Scientist: The target is COMM domain-containing protein 4 from Reduviidae, possibly just one domain of it: MKFRFCGGGDCPDWLLMQINTLSALSVEHFQELCEAVAQSILGTDLDYARMREIAKEASLDISEMKACLSGLNYTLKSGTRYGVAADELGAELQQLGLKSRHAARLTAVYSERRDALTAAAAGNLLRLAQPIKMNVSSTNTGVSMDFEVKDYSDQIKQTKFNMTKEQALLLLADLKTVQGKMKILTPE

The starting minibinder is: SRSFNIFRAAFLKIIKLIDEGKGTASALDDVVDEAMDANPDDEQLQGMLDLLQIAVNLYAAVASEDPKYDKKDYLRKYSKIVDLVEKAANNA

Predicted starting complex, target first:
Amino acid sequence: MKFRFCGGGDCPDWLLMQINTLSALSVEHFQELCEAVAQSILGTDLDYARMREIAKEASLDISEMKACLSGLNYTLKSGTRYGVAADELGAELQQLGLKSRHAARLTAVYSERRDALTAAAAGNLLRLAQPIKMNVSSTNTGVSMDFEVKDYSDQIKQTKFNMTKEQALLLLADLKTVQGKMKILTPE
Amino acid sequence: SRSFNIFRAAFLKIIKLIDEGKGTASALDDVVDEAMDANPDDEQLQGMLDLLQIAVNLYAAVASEDPKYDKKDYLRKYSKIVDLVEKAANNA
């Protein structure tokens, strides 16, 4: 079944799972999560202490709470990106199993903040993460990457991950493919 | 690994969009965001996708033709990432 807020495609299976969990929240907790996520998209950090409190009150573990927040983040961003009207977004979410009272709260948040969400989506380079430090080193098992990124709001995020040598070589090939396209756009 | 495979699928999707002339900042950001949202507990993948987000943003700045962004500076920043990865991968 095709959904406008999914770009005219099918709803991802992972989002269907999130909608089930979201529908189990009290309407009051659900509205609070919608507000928190909308404000996060607009540049106000999530209150993680409050998110943990809600998770405890709703008998959700941290993984389930993260999934709920990610489902709401996708829904609000994708609805905005594809220009979905609030009533259409609410109707599509109800078709996916979101309860009517939950859909009404989400569409109210979405409708109220629609102009700001649209402006945030259009300001694509305002979210440009800038690397402060990048450490890429060889290890016994491959490559280790450790970097700090500063976002638009001057918050610093530490990012660490590992790859095997074979994976790093595949990454390198893909990075070089894009580098070549940037060079074409940036002649000497 | 599952994390790397998801990461690389996202990267290849980005390359395809660029090849088709559809590599807008919004379209490329959507690919990264969807992969992050689908996998909120995979810390290795989140880290890999953060790197992809940086790469996408540097590409999009060059491709946007926005005069406030110096194309040569953003290409230089991207090329530094390439050089670091290449050196480490060759020495691994």

Colleague: All the structures and changes in binding we discuss are computed predictions, not measurements.

Scientist: Is the binder variant D50->E + V85->I a gain or a loss for binding?

Colleague: Seemingly neither; the prediction is a wash. In binder helix 3, E50 preserves the salt bridge to target K157 and the hydrogen bond to T159. In helix 4, I85 still meets target M145 but trades L171, L172 and L175 for V136. The start remains our reference, the design that mutations are made on and compared with.

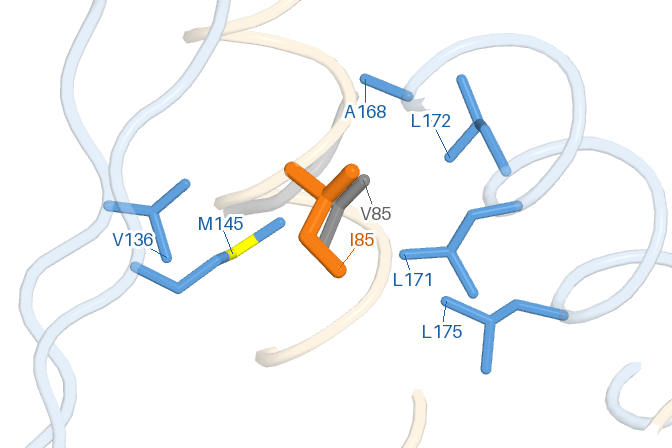
V85->I is shown with the old side chain gray, the new one orange, and target residues including V136, M145 and L175 blue. Only one of the repeated predictions is pictured each time, with dashes for its possible hydrogen bonds; only those that persist from model to model count as bonds in the text.

Scientist: Does I15->M damage the interface?

Colleague: No, predicted binding holds. In helix 1, methionine rests against target D174 and T177 as isoleucine does, but lets go of V178. The reference stays.

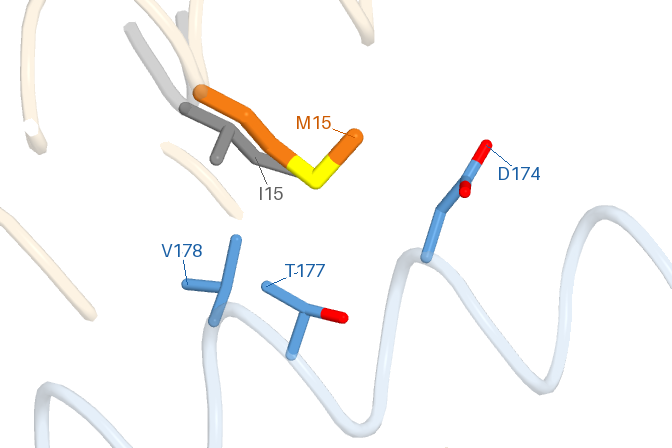
I15->M is shown with target D174, T177 and V178.

Scientist: What's the verdict on D29->T + M48->Q?

Colleague: Neutral, with modelled binding about the same. In helix 2, T29 touches target R81 without aspartate's salt bridge. In helix 3, the more polar Q48 keeps target F161 and loses M163. Neither mutation is kept.

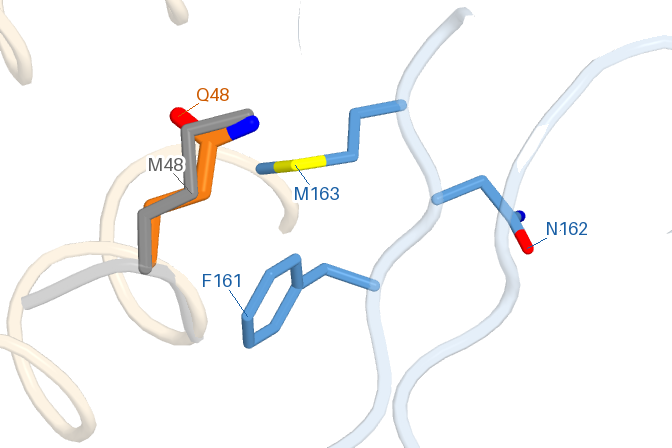
M48->Q is shown with target F161, N162 and M163.

Scientist: Explain briefly how D37->A + Y78->F changes binding.

Colleague: It boosts predicted binding, and this design becomes the reference. In helix 2, A37 stays against target W14 and S70, giving up N73 and Y74. In helix 4, F78 loses tyrosine's hydrogen bond to the target L175 backbone but still nestles among L175, V178, Q179 and M182. Removing polar groups beside hydrophobic surfaces may lower the cost of shedding water, though this pair cannot tell us which mutation matters.

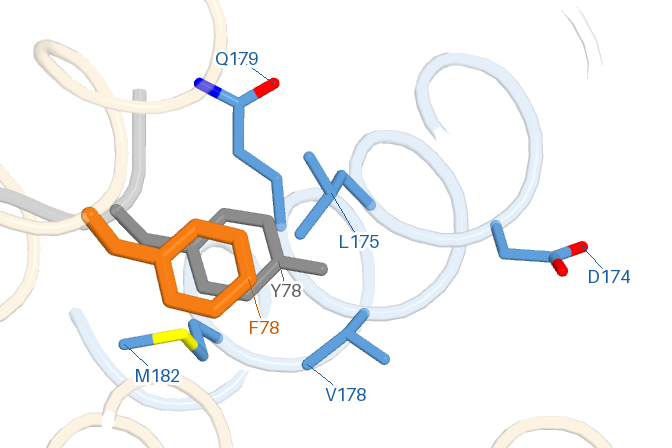
Y78->F is shown with target L175, V178, Q179 and M182.

Scientist: How would binding shift if the binder took on K77->R?

Colleague: It is not expected to shift much. This helix 4 lysine hydrogen-bonds to target Q130, which arginine only grazes, so the bond seems dispensable in this design. The reference keeps lysine.

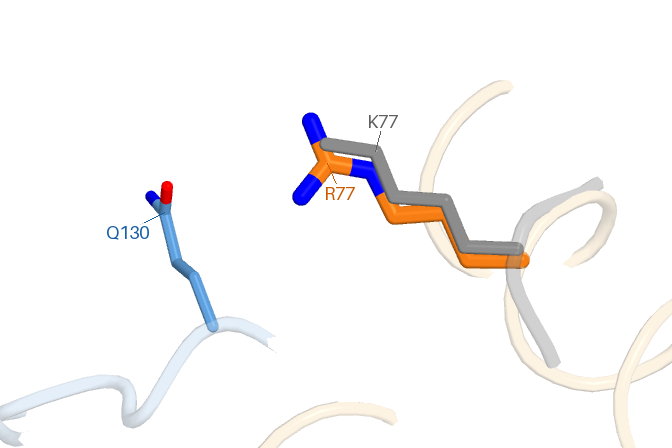
K77->R is shown with target Q130.

Scientist: Is A55->V a gain or a loss, in your view?

Colleague: Neither, by the prediction. Alanine in helix 3 scarcely reaches target L175, while the larger valine settles against V178. The added hydrophobic contact brings no clear benefit, so alanine stays.

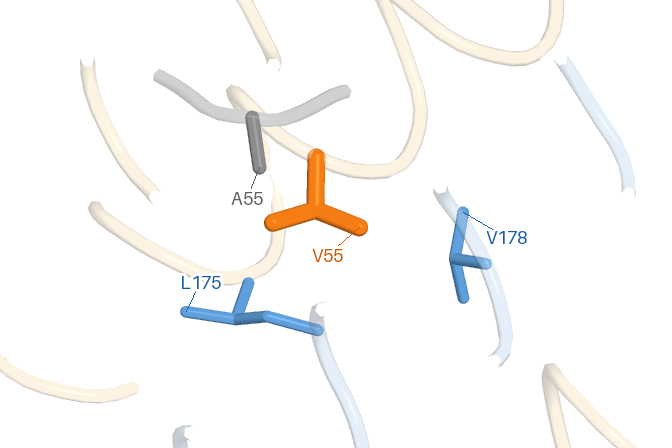
A55->V is shown with target L175 and V178.

Scientist: Can you tell me whether D29->T + D41->N harms the interface?

Colleague: Binding is predicted to hold. Binder D29 forms a salt bridge with target R127 in this reference, whereas T29 merely brushes R81. In the loop after helix 2, N41 keeps the hydrogen bond to target S63, adds one to its backbone and touches K66. The effects may offset each other, and the reference stands.

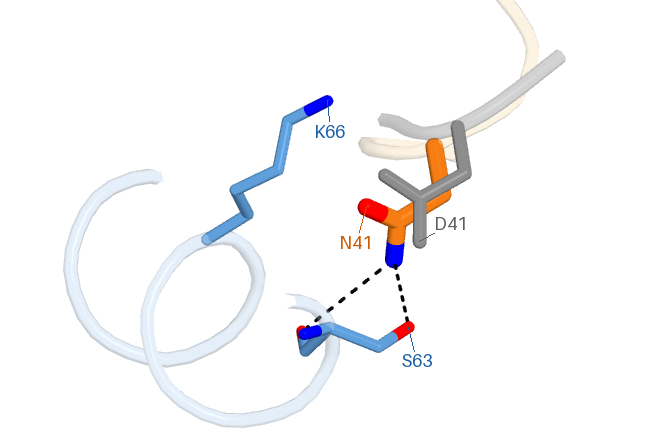
D41->N is shown with target S63 and K66.

Scientist: What's the verdict on L51->V + L84->F?

Colleague: Neutral. Computed binding is essentially unchanged. The shorter V51 in helix 3 retains target F147 and F161 but loses L171. In helix 4, F84 extends beyond leucine's target partners, M134 and V136, to N135, M145 and F147. One may compensate for the other, but neither goes forward.

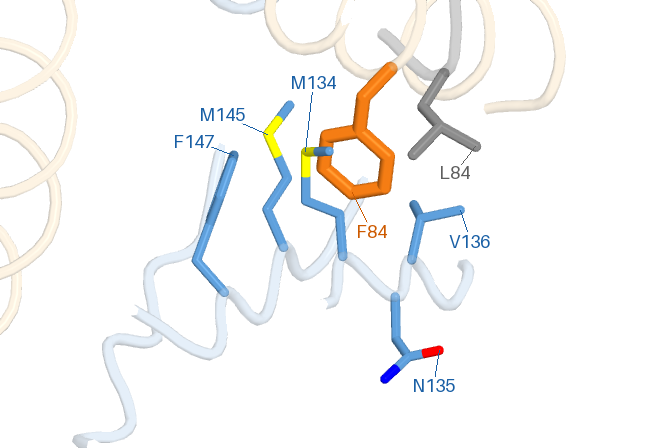
L84->F is shown with target M134, N135, V136, M145 and F147.

Scientist: What does F78->N do to binding?

Colleague: It erodes predicted binding. Phenylalanine spans target L175, V178, Q179 and M182, while asparagine reaches only M182. A small polar side chain is probably a poor match for this largely hydrophobic helix face. The reference keeps F78.

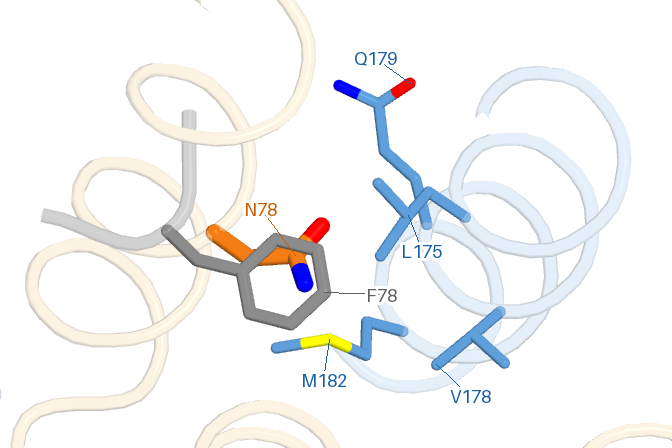
F78->N is shown with target L175, V178, Q179 and M182.

Scientist: How would binding shift with D41->G?

Colleague: Hardly at all, according to the prediction. Glycine gives up the loop's hydrogen bond to target S63 and finds no lasting contact in its place, which suggests that bond contributes little. The reference is unchanged.

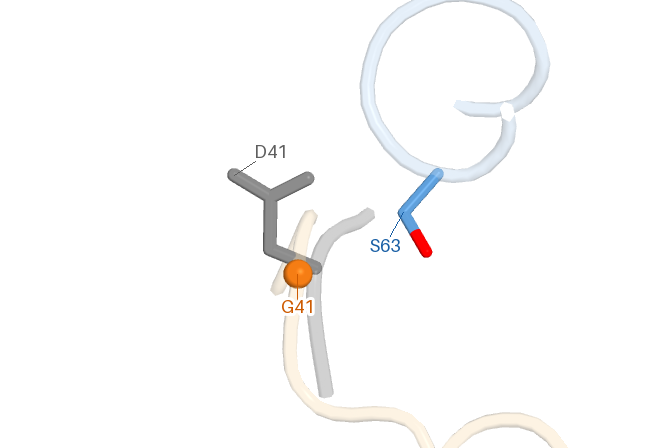
D41->G is shown with target S63.

Scientist: Would you call G47->S + N91->D a gain or a loss?

Colleague: A predicted wash. In helix 3, glycine only skims target T159 and F161, while serine lies against F161 and hydrogen-bonds to the K160 backbone. Position 91, ending helix 4, hardly meets target S138 with either side chain. Binder M48 also loses target M163. Neither mutation is kept.

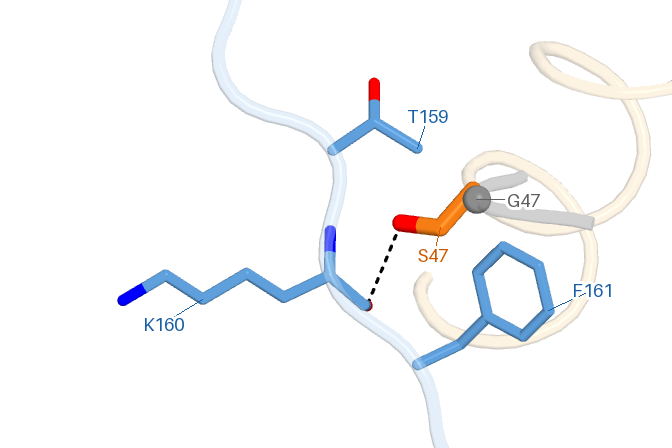
G47->S is shown with target T159, K160 and F161.

Scientist: Does S26->A damage the interface?

Colleague: No, it is predicted to benefit binding, and this design becomes the reference. Serine in helix 2 sits at the fringe of target A120, A121 and G123, whereas alanine rests on R81 and Y82. Nearby, binder D30 gains hydrogen bonds to target Y74 and Y82, while salt bridges to target R127 and K77 disappear. Removing the hydroxyl may let helix 2 seat better against those tyrosines.

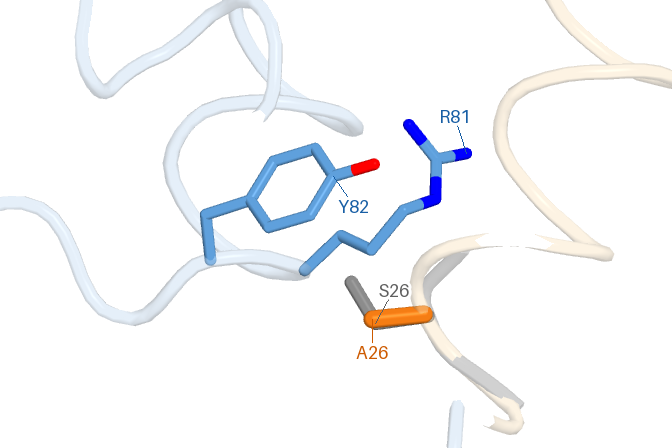
S26->A is shown with target R81 and Y82, the old binder superimposed on the new pose.

Scientist: What's the verdict on K77->R in this reference?

Colleague: Unfavourable, with far weaker predicted binding. Here the binder's lysine hydrogen-bonds to the backbones of target L128 and A129 and lies against both, as well as I132. Arginine retains only packing with A129, and binder D30 and D33 lose contacts too. Since the same mutation is neutral in the previous reference, the altered seating probably suits the broader arginine tip less well. Lysine stays.

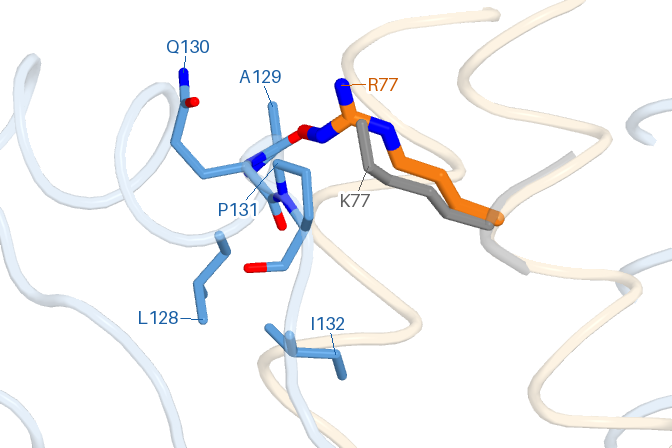
K77->R is shown with target L128 through I132.

Scientist: Explain briefly how F7->Y + Y69->L changes binding.

Colleague: It erodes modelled binding. In helix 1, Y7 keeps target L171 and adds M163, but brings a hydroxyl to a hydrophobic patch. In the loop before helix 4, L69 keeps target L126 and loses tyrosine's contact with L125. Either change could be responsible, and both are dropped.

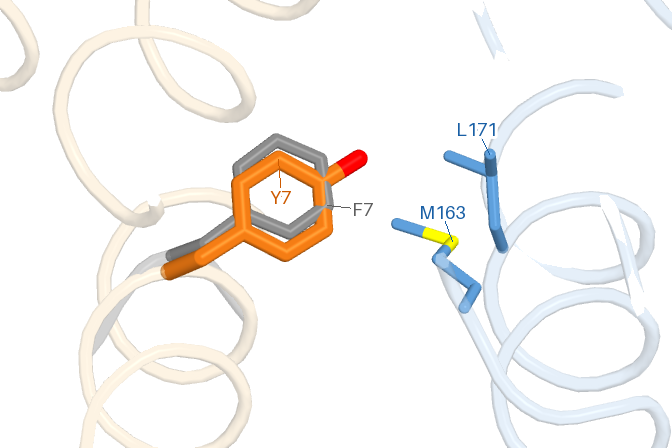
F7->Y is shown with target M163 and L171.

Scientist: How would binding shift if the binder took on D30->S + N91->S?

Colleague: It would be expected to weaken. Binder S30 still touches target R81 and hydrogen-bonds to Y82, but lacks aspartate's salt bridge to R81 and bond to Y74. Binder position 91 remains on the margin of target S138. The lost charge is the likelier cause, although it is not tested alone. The reference stands.

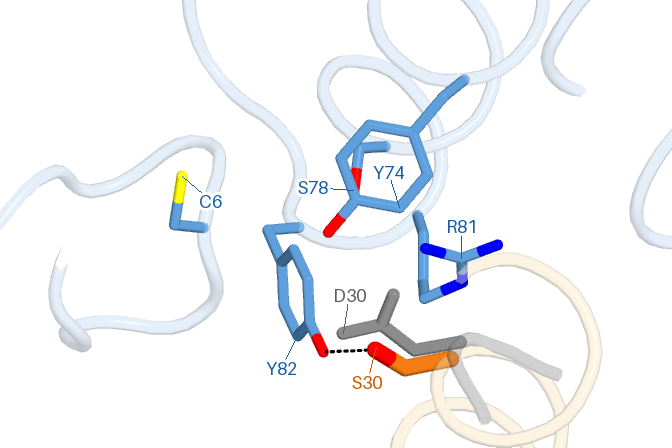
D30->S is shown with target Y74, S78, R81 and Y82.

Scientist: Is R8->H + L84->K a gain or a loss?

Colleague: Seemingly a loss, as predicted binding falls. In helix 1, H8 keeps target L170 but replaces arginine's salt bridge to D174 with a hydrogen bond. Binder K84 keeps target V136 and bonds to the M134 backbone instead of packing against that residue. Losing a charge pair, or placing a charge on a hydrophobic strand, might explain it. Neither is kept.

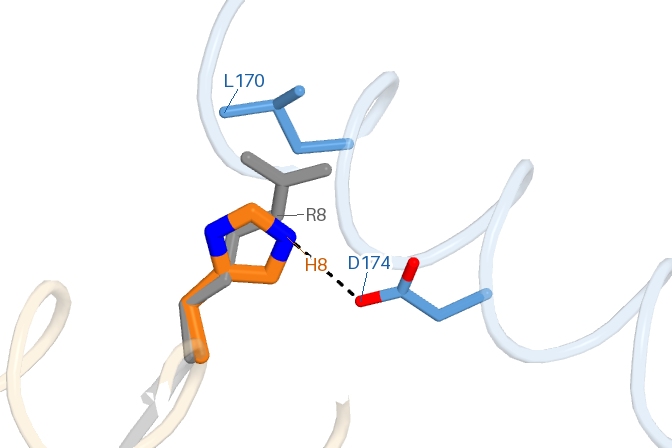
R8->H is shown with target L170 and D174.

Scientist: Does F78->Y damage the interface?

Colleague: Yes, binding is predicted to suffer, so F78 stays. Tyrosine regains its hydrogen bond to the target L175 backbone and keeps L175, V178 and Q179, but loses M182. The bond may not repay the cost of accommodating a hydroxyl here. This single mutation suggests that phenylalanine contributes to the gain from D37->A + Y78->F, while leaving alanine's share unknown.

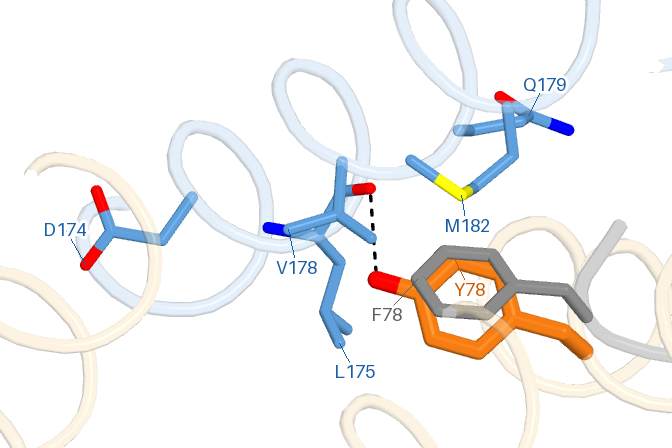
F78->Y is shown with target L175, V178, Q179 and M182.

Scientist: What's the verdict on E34->Q?

Colleague: Favourable: predicted binding improves, and this design becomes the reference. In helix 2, both side chains lie against target W14 and Y74, but the hydrogen bond moves from W14 to Y74. A neutral amide may be easier to tuck against those rings than a charged carboxylate.

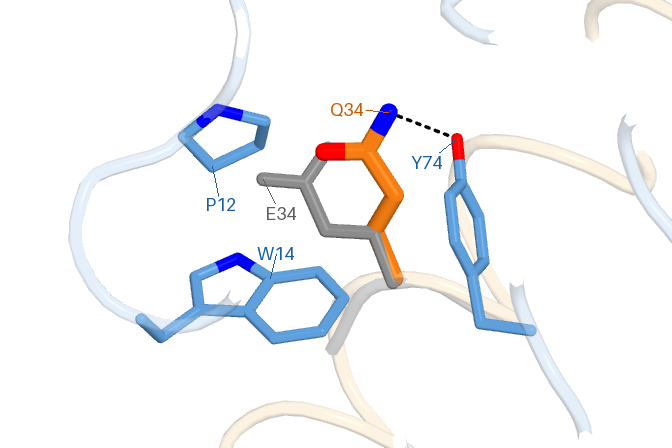
E34->Q is shown with target P12, W14 and Y74.

Scientist: Which design is best overall?

Colleague: The one carrying S26->A + E34->Q + D37->A + Y78->F. Its predicted binding is far better than the start's, and its interface is modelled with confidence. Its sequence is: SRSFNIFRAAFLKIIKLIDEGKGTAAALDDVVDQAMAANPDDEQLQGMLDLLQIAVNLYAAVASEDPKYDKKDYLRKFSKIVDLVEKAANNA

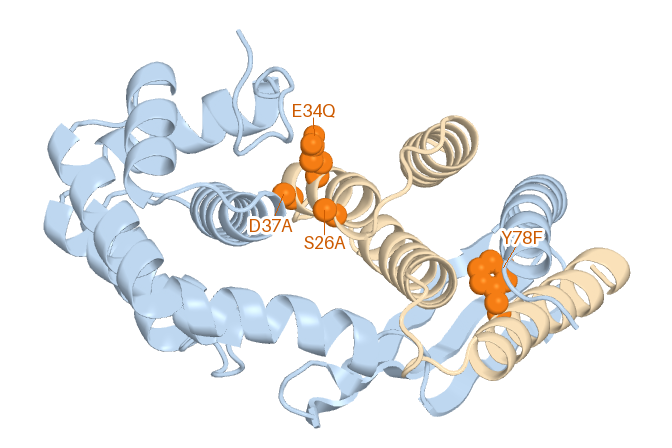
The whole final complex is shown with the target pale blue, the binder pale orange, and side chains that differ from the start as orange spheres.

Scientist: What does this target want from a binder?

Colleague: The predictions favour hydrophobic coverage of the target's last helix, around L171, L175, V178 and M182. Binder F7, F11, I15, Y59, F78 and V85 supply it. The evidence is clearest at binder position 78, where phenylalanine beats both tyrosine and asparagine. Binder L51 and L84 cover the neighbouring target strands, and tolerate a joint change to other hydrophobic residues.

Along binder helix 2, the predictions favour alanine at 26 against target R81 and neutral glutamine at 34 against target W14 and Y74. Alanine at binder position 37 is compatible, though never tested alone. They also favour keeping the salt bridges from binder D30 to target R81 and from binder R8 to target D174, although that evidence comes from paired mutations.

They argue against polar groups at binder position 78 and against arginine at 77 once A26 is present, and more tentatively against tyrosine at 7, leucine at 69 and lysine at 84. Designs with extra contacts at binder positions 41, 47 or 55 show no predicted gain, so matching each side chain to its patch of target seems to matter more than adding contacts.